# Fitting a helical minibinder to TsaE

How does a small protein cover an oily patch that is bordered by charges? It has to shield the nonpolar side chains from water while leaving their polar neighbours either solvated or suitably paired. That is the problem at this site on TsaE, a tRNA threonylcarbamoyladenosine biosynthesis protein from Gammaproteobacteria.

The target: MTGPAVQLIDEAATVAHGRAFAKRLTAGQIVYLEGALGAGKTTWVKGLLSGLGYAGVVTSPTFTLVECYTLPQLTLCHFDLYRLQDPQELEMIGFRDYLSPTALCCIEWPQRGVGALPRADWVLEFRHHEQGGRTLCCSRQKV

The starting binder, 64 residues long: REDLSPRELRRRMREHFREFRRRIREALRAAGRDGREARRAYRRGRLEFYRLNEPLYPRLKALR

Here is the predicted structure of the unmutated complex.
Amino acid sequence: MTGPAVQLIDEAATVAHGRAFAKRLTAGQIVYLEGALGAGKTTWVKGLLSGLGYAGVVTSPTFTLVECYTLPQLTLCHFDLYRLQDPQELEMIGFRDYLSPTALCCIEWPQRGVGALPRADWVLEFRHHEQGGRTLCCSRQKV
Amino acid sequence: REDLSPRELRRRMREHFREFRRRIREALRAAGRDGREARRAYRRGRLEFYRLNEPLYPRLKALR
Repeated sequence: MTGPAVQLIDEAATVAHGRAFAKRLTAGQIVYLEGALGAGKTTWVKGLLSGLGYAGVVTSPTFTLVECYTLPQLTLCHFDLYRLQDPQELEMIGFRDYLSPTALCCIEWPQRGVGALPRADWVLEFRHHEQGGRTLCCSRQKV
Repeated sequence: REDLSPRELRRRMREHFREFRRRIREALRAAGRDGREARRAYRRGRLEFYRLNEPLYPRLKALR
């Protein structure tokens, strides 16, 4: 079930979209964040964390592969698989241990983990807009 | 070794991953905004992490 494409005119709009989207997500879900480098994926996650009530420092997982945030209602685990060389490396980092009914997993560059990732509940596609800003398309996946 | 359970193997891999992330964060602080140094530190840390875990990986897969 794919929603209409949304134009995010600047970084603040990307943050605001992520903040508002928090209401549509629940613990136990998996969200794929697709799109080119610099397309707003990490900025969107910062917005999401704000919408979930997180007030601390948000650190990019680009080099650490994962950063987790404990919140009253769930743990958000933010992955960036850009530097993954083989999907089987997910087993070596203990990826399964991050999956739980109380975890919300947001995964940037999910194509790097094809064959080793669970199915997503949501797929968000970020694209650069010709005149600046971004376009975002959100798809709810069937079980 | 010869009697590691699946839980113990996963625990060791998690410890190696935790140490990898700790070392990466330290290296990134030392590199500052030098992107080449950050990428170099990541490559070295990744090689160490995977060398430590590759002997353990087939055992965990076989025990699942």

All structures and outcomes here are a model's predictions, plausible but unverified by experiment.

The target offers nonpolar surface at Phe63, Leu65, Val66, Met92 and Ile93, with Glu67, Arg83, Glu89, Glu91 and Asp97 nearby. The binder meets it with two helices. Each candidate is made from the best design so far, and its mutations carry forward only if it improves on that design.

## The tail and the helical face

What is aspartate in place of the binder's Arg64 likely to do to binding? Likely diminish it. This last residue of the chain only grazes the target's Glu91, and with aspartate the binder cannot be placed reliably. Repulsion between acids may contribute, but so faint a contact explains little.

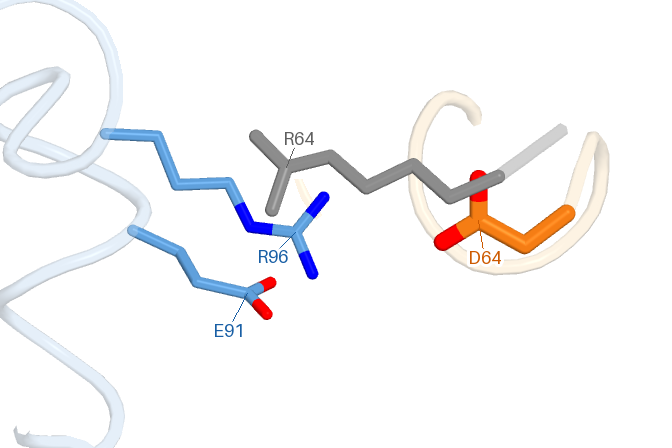
Aspartate in place of Arg64, overlaid on the earlier pose near the target's Glu91 and Arg96, with the old side chain gray, the new one orange and target residues blue. Each close-up shows one of several predicted models, with close polar atoms joined by dashes; the text goes by what most predictions agree on, which may be fewer bonds.

Do glutamate in place of Arg21, lysine in place of Arg25 and phenylalanine in place of Leu28 tend to improve or spoil binding? They are predicted to spoil it. Along the binder's first helix, Arg21 rests against the target's Thr64 and Val66, Arg25 forms a salt bridge with its Glu67, and Leu28 touches its Phe63. The candidate has no dependable pose, and no single mutation can be blamed.

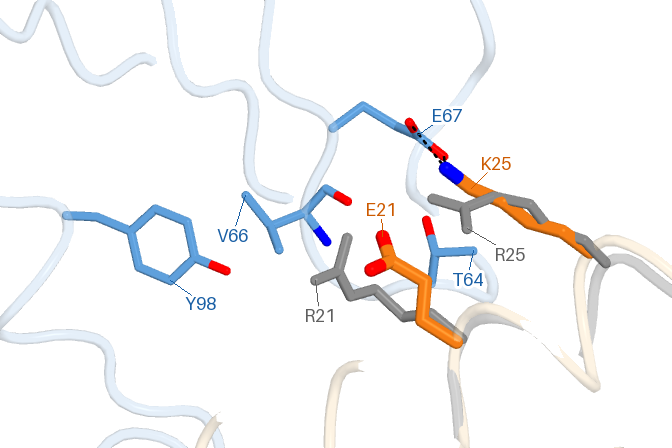
Glutamate in place of Arg21 and lysine in place of Arg25, with the target's Thr64, Val66 and Glu67.

If tryptophan in place of Arg14 were the only difference, would binding remain the same? No, it is expected to decrease. This first-helix arginine lies against the target's Asp97 and pairs with its charge. A bulky, neutral ring cannot make that salt bridge, which may be why the binder's placement becomes uncertain.

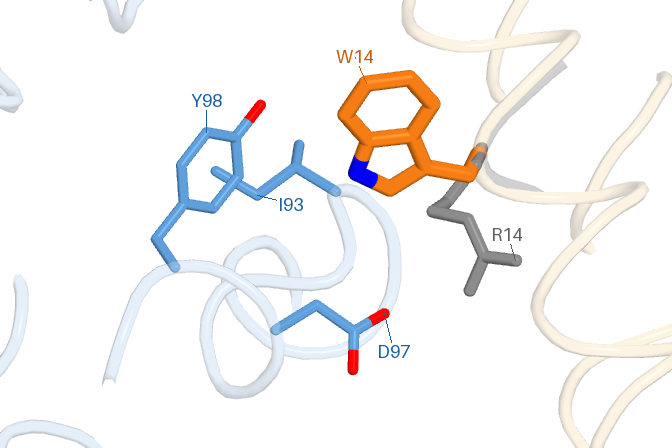
Tryptophan in place of Arg14, beside the target's Ile93, Asp97 and Tyr98.

How would methionine in place of Phe17, glutamate in place of Tyr42 and valine in place of Tyr57 change engagement with the target? They weaken it in the model, leaving no clear pose. The binder's Phe17 covers the target's Leu65, Val66 and Ile93, Tyr42 meets its Phe63 and Arg83, and Tyr57 reaches its Gln88, Glu91 and Met92. Removing these rings plausibly costs packing across the site, though their separate effects are unknown.

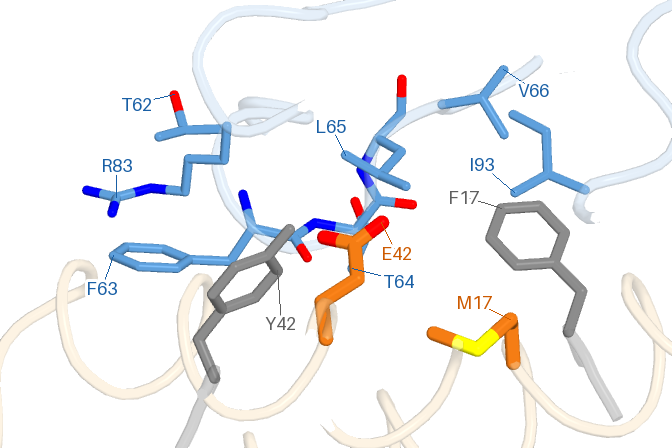
Methionine in place of Phe17 and glutamate in place of Tyr42, overlaid on the earlier pose by the target's Phe63, Leu65, Val66, Arg83 and Ile93.

What is arginine in place of Leu28 likely to do to binding? Likely reduce it. Leucine gives the target's Phe63 a nonpolar neighbour on the first helix. Arginine's charged tip probably suits that spot less well, and the model settles on no trustworthy arrangement.

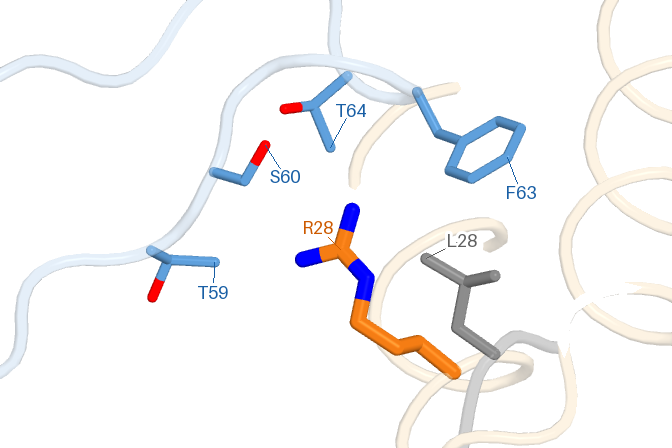
Arginine in place of Leu28, near the target's Phe63 and Thr64.

## The second helix

Does leucine in place of Tyr50 tend to help or harm binding? It is predicted to help, and the mutation carries forward. The tyrosine hydrogen-bonds to the target's Glu89 and leans on both Glu89 and Met92. Leucine keeps only the Met92 contact, and the binder's Tyr57 stops packing against the target's Gln88. Those losses do not explain a gain, though a smaller, wholly nonpolar side chain may fit better beside methionine.

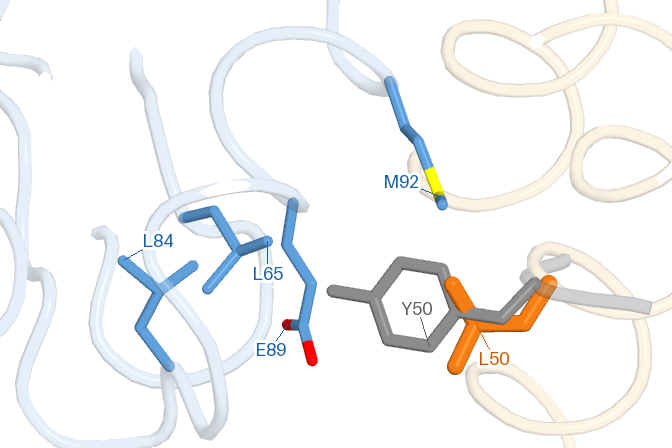
Leucine in place of Tyr50, with the target's Glu89 and Met92.

With glutamate in place of Arg39 as the only change, would binding stay the same? No, the model has it increasing, so glutamate stays. The binder's arginine sits against the target's Phe63 and Arg83, putting positive beside positive. Glutamate forms a salt bridge with Arg83, apparently turning repulsion into attraction.

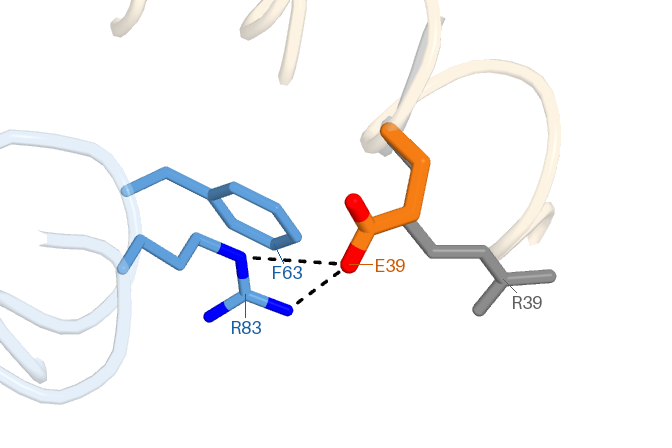
Glutamate in place of Arg39, with the target's Phe63 and Arg83.

## Around the target's Phe63 and Arg83

How would leucine in place of Phe20 alter the binder's engagement? It greatly weakens the predicted engagement. This first-helix ring only brushes the target's Phe63, Thr64 and Leu65, and leucine makes no lasting contact. Such light touches hardly account for the size of the drop; the ring may also brace the binder's own helices.

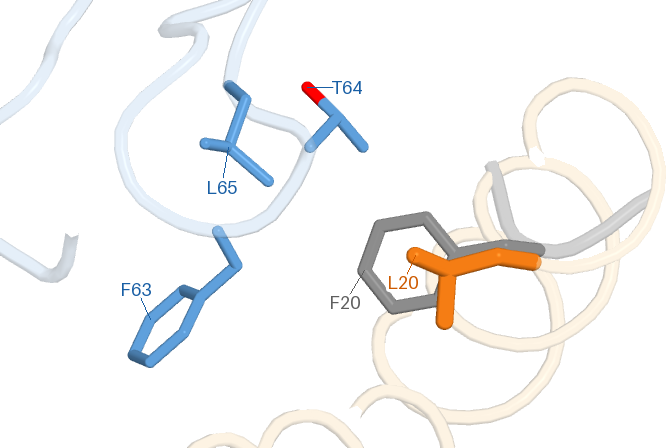
Leucine in place of Phe20, near the target's Phe63, Thr64 and Leu65.

What should we expect from tyrosine in place of the binder's Glu39? Likely weaker binding. Tyrosine lies against the target's Phe63 and Arg83, but the salt bridge disappears, as does the contact between the binder's Ala38 and that phenylalanine. An opposite charge seems more useful here than added surface.

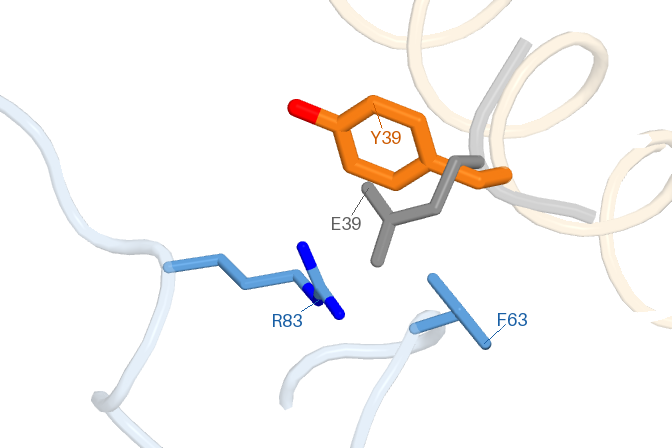
Tyrosine in place of Glu39, beside the target's Phe63 and Arg83.

Does aspartate in place of the binder's Tyr42 tend to improve or spoil binding? It spoils predicted binding badly, and no reliable pose remains. Tyrosine spans the target's Phe63 and Arg83. Aspartate could in principle attract that arginine, but it is probably too short and polar to replace the ring's packing.

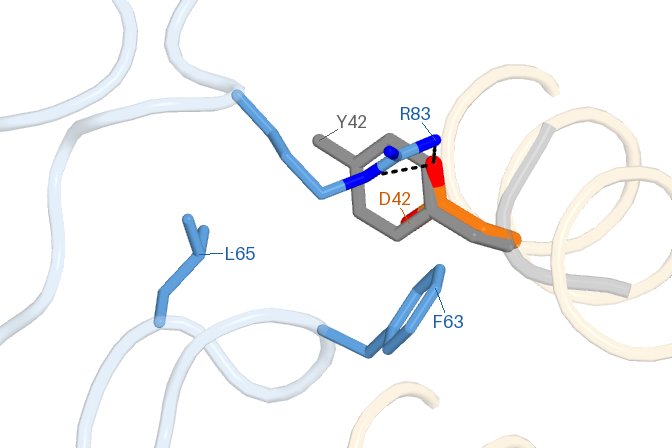
Aspartate in place of Tyr42, with the target's Phe63, Leu65 and Arg83.

## From the target's strand to its Asp97

If histidine in place of Arg25 were the binder's only change, would binding hold steady? Yes, roughly, in the model, so arginine stays. The salt bridge to the target's Glu67 becomes a hydrogen bond, and histidine also touches its Thr64. The binder's Arg21 may compensate, since it now pairs with Glu67 and bonds to the target's Val66 backbone.

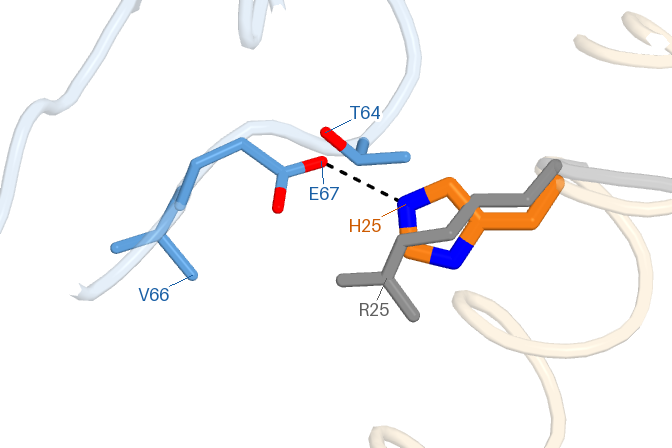
Histidine in place of Arg25, with the target's Thr64, Val66 and Glu67.

How would lysine in place of Arg14 change engagement? It leaves computed engagement about the same and is not kept. Lysine preserves both the packing and the salt bridge with the target's Asp97, suggesting that positive charge is what tryptophan lacks here. Elsewhere, the binder's Tyr57 regains the target's Gln88, while its Arg64 nears a like charge, the target's Arg96.

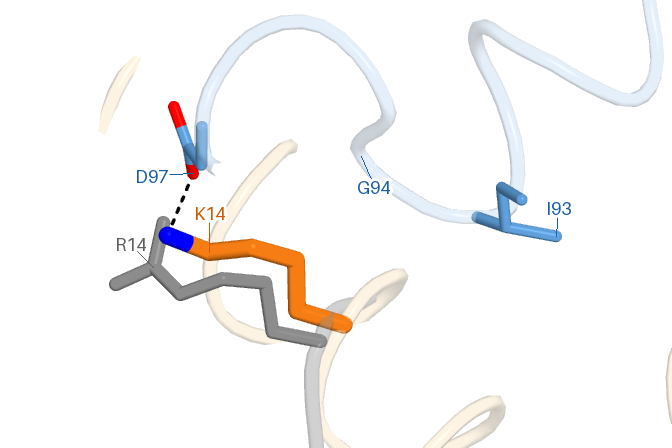
Lysine in place of Arg14, by the target's Ile93, Gly94 and Asp97.

What are proline in place of Phe17, asparagine in place of Leu50 and isoleucine in place of Tyr57 likely to do to binding? Likely diminish it sharply, with no credible pose left. The binder loses the ring over the target's Leu65, Val66 and Ile93, a leucine now just skimming its Met92, and the ring against its Glu91 and Met92. Proline also tends to break helices, but this candidate cannot separate the causes.

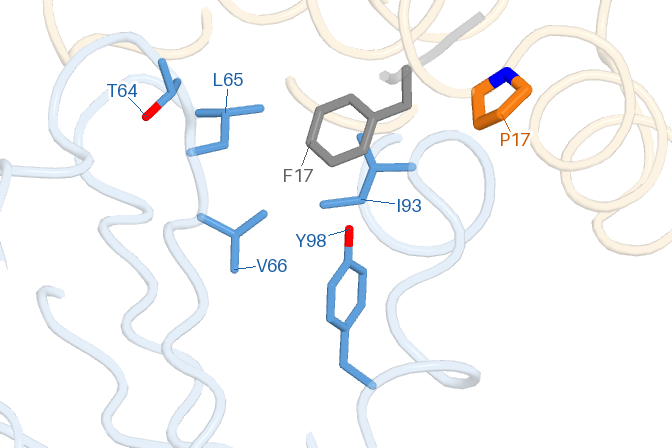
Proline in place of Phe17, overlaid on the earlier pose near the target's Leu65, Val66 and Ile93.

Does glutamine in place of the binder's Arg21 tend to improve or spoil binding to the target? It is predicted to improve it, and this becomes the best design so far. Where arginine simply rests on the target's Thr64 and Val66, glutamine hydrogen-bonds to the backbone of both. Its amide can donate and accept hydrogen bonds, which probably suits this exposed main chain. The binder's Tyr57 also picks up packing against the target's Gln88.

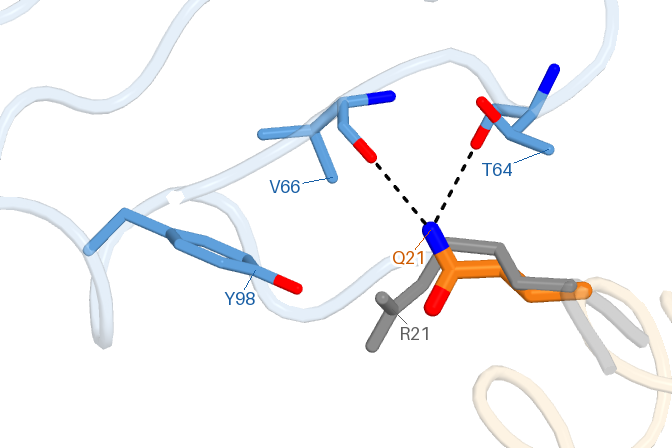
Glutamine in place of Arg21, with the target's Thr64, Val66 and Tyr98.

## The chain ends and the rim of the site

Would binding remain the same with only threonine in place of Ser5? Yes, it is expected to change little, and serine stays. Neither small hydroxyl side chain makes a persistent target contact from this binder loop.

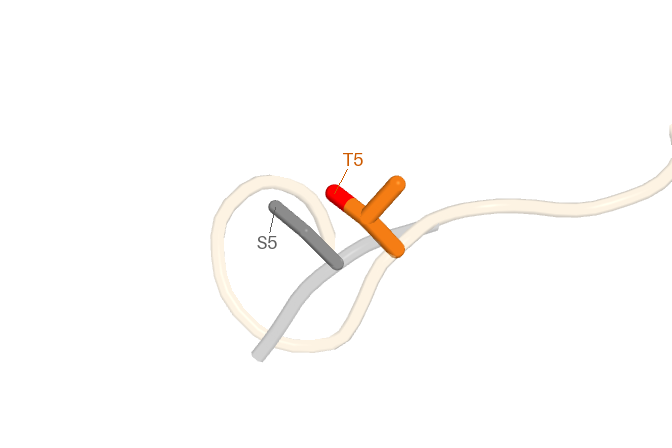
Threonine in place of Ser5, with no target residue near enough to draw.

How would glutamate in place of Ala38 affect engagement? Modelled engagement is essentially unchanged, so alanine remains. Both residues touch the target's Phe63 from the second helix, and the added charge gains no salt bridge.

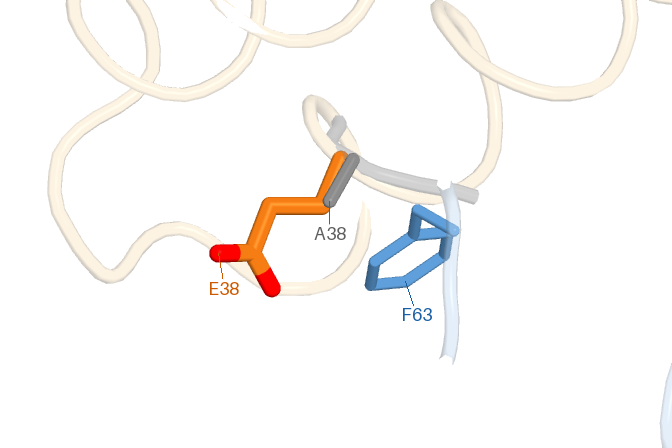
Glutamate in place of Ala38, beside the target's Phe63.

What are lysine in place of Arg10, methionine in place of Ile24 and glutamine in place of Arg64 likely to do to binding? Likely enhance it, and all three carry forward. Lysine grazes the target's Asp97, where Arg10 has no stable contact. Methionine keeps isoleucine's contacts with the target's Phe63 and Thr64, and glutamine removes a positive charge from beside its Arg96. The binder's Phe20 loses contact with the target's Leu65. Less repulsion or more pliable packing could help, but no mutation can be credited alone.

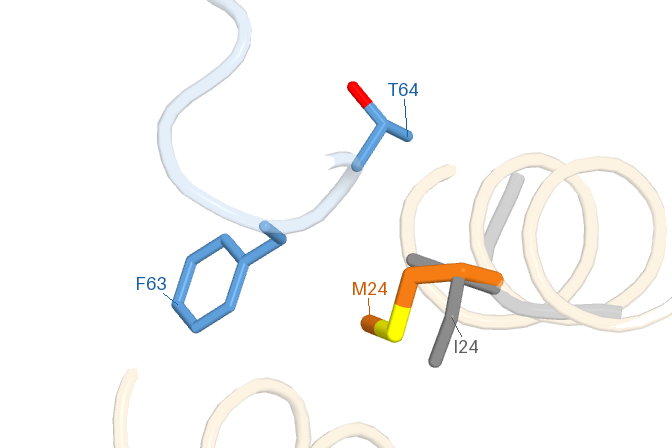
Methionine in place of Ile24, with the target's Phe63 and Thr64.

Do arginine in place of Lys10, histidine in place of Arg25 and leucine in place of Ala38 tend to improve or spoil binding? In the model they seem to do neither, and none is kept. Arginine meets the like-charged Arg96 on the target, histidine trades the Glu67 salt bridge for a hydrogen bond and a Thr64 contact, and leucine still touches the target's Phe63. Contacts gained by the binder's Arg14 and Tyr42 may offset those lost by its Met24, Leu28 and Asn53.

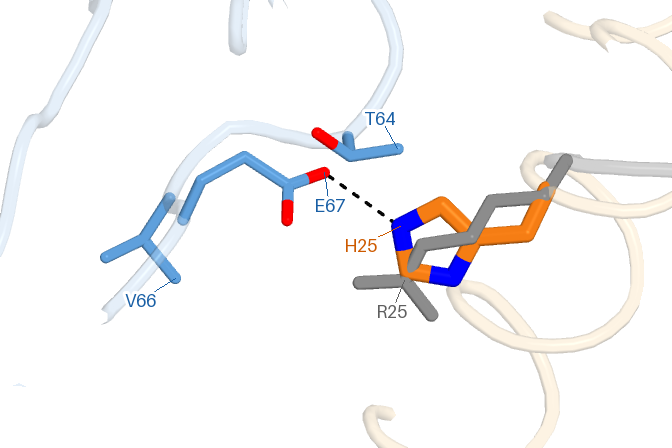
Histidine in place of Arg25, near the target's Thr64, Val66 and Glu67.

## What this TsaE surface wants

The best design overall: REDLSPRELKRRMREHFREFQRRMREALRAAGRDGREAERAYRRGRLEFLRLNEPLYPRLKALQ

It carries Lys10, Gln21, Met24, Glu39, Leu50 and Gln64. It is predicted to bind far better than the starting design, and its interface is modelled with confidence.

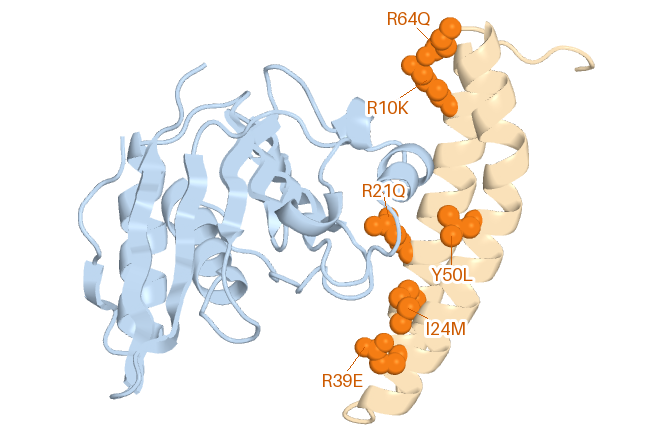
The final complex, with the target pale blue, the binder pale orange and side chains that differ from the start as orange spheres.

The predictions favor a nonpolar centre. The binder's Phe17 covers the target's Leu65, Val66 and Ile93. Binder residues Met13, Phe49, Leu50 and Tyr57 gather around the target's Met92, and Met24, Leu28 and Tyr42 around the target's Phe63. Single mutations argue most strongly for keeping the rings at binder positions 20 and 42, while position 50 prefers leucine to tyrosine.

Around that centre, they favor matched polar partners: an acid at binder position 39 for the target's Arg83, an amide at 21 for its Thr64 and Val66 backbone, a positive charge at 14 for its Asp97, and arginine or histidine at 25 for its Glu67.

They argue against arginine at binder positions 28 and 39, aspartate at 42 and 64, exchanging the salt bridges at 14 and 39 for aromatic bulk, and removing several interface rings at once.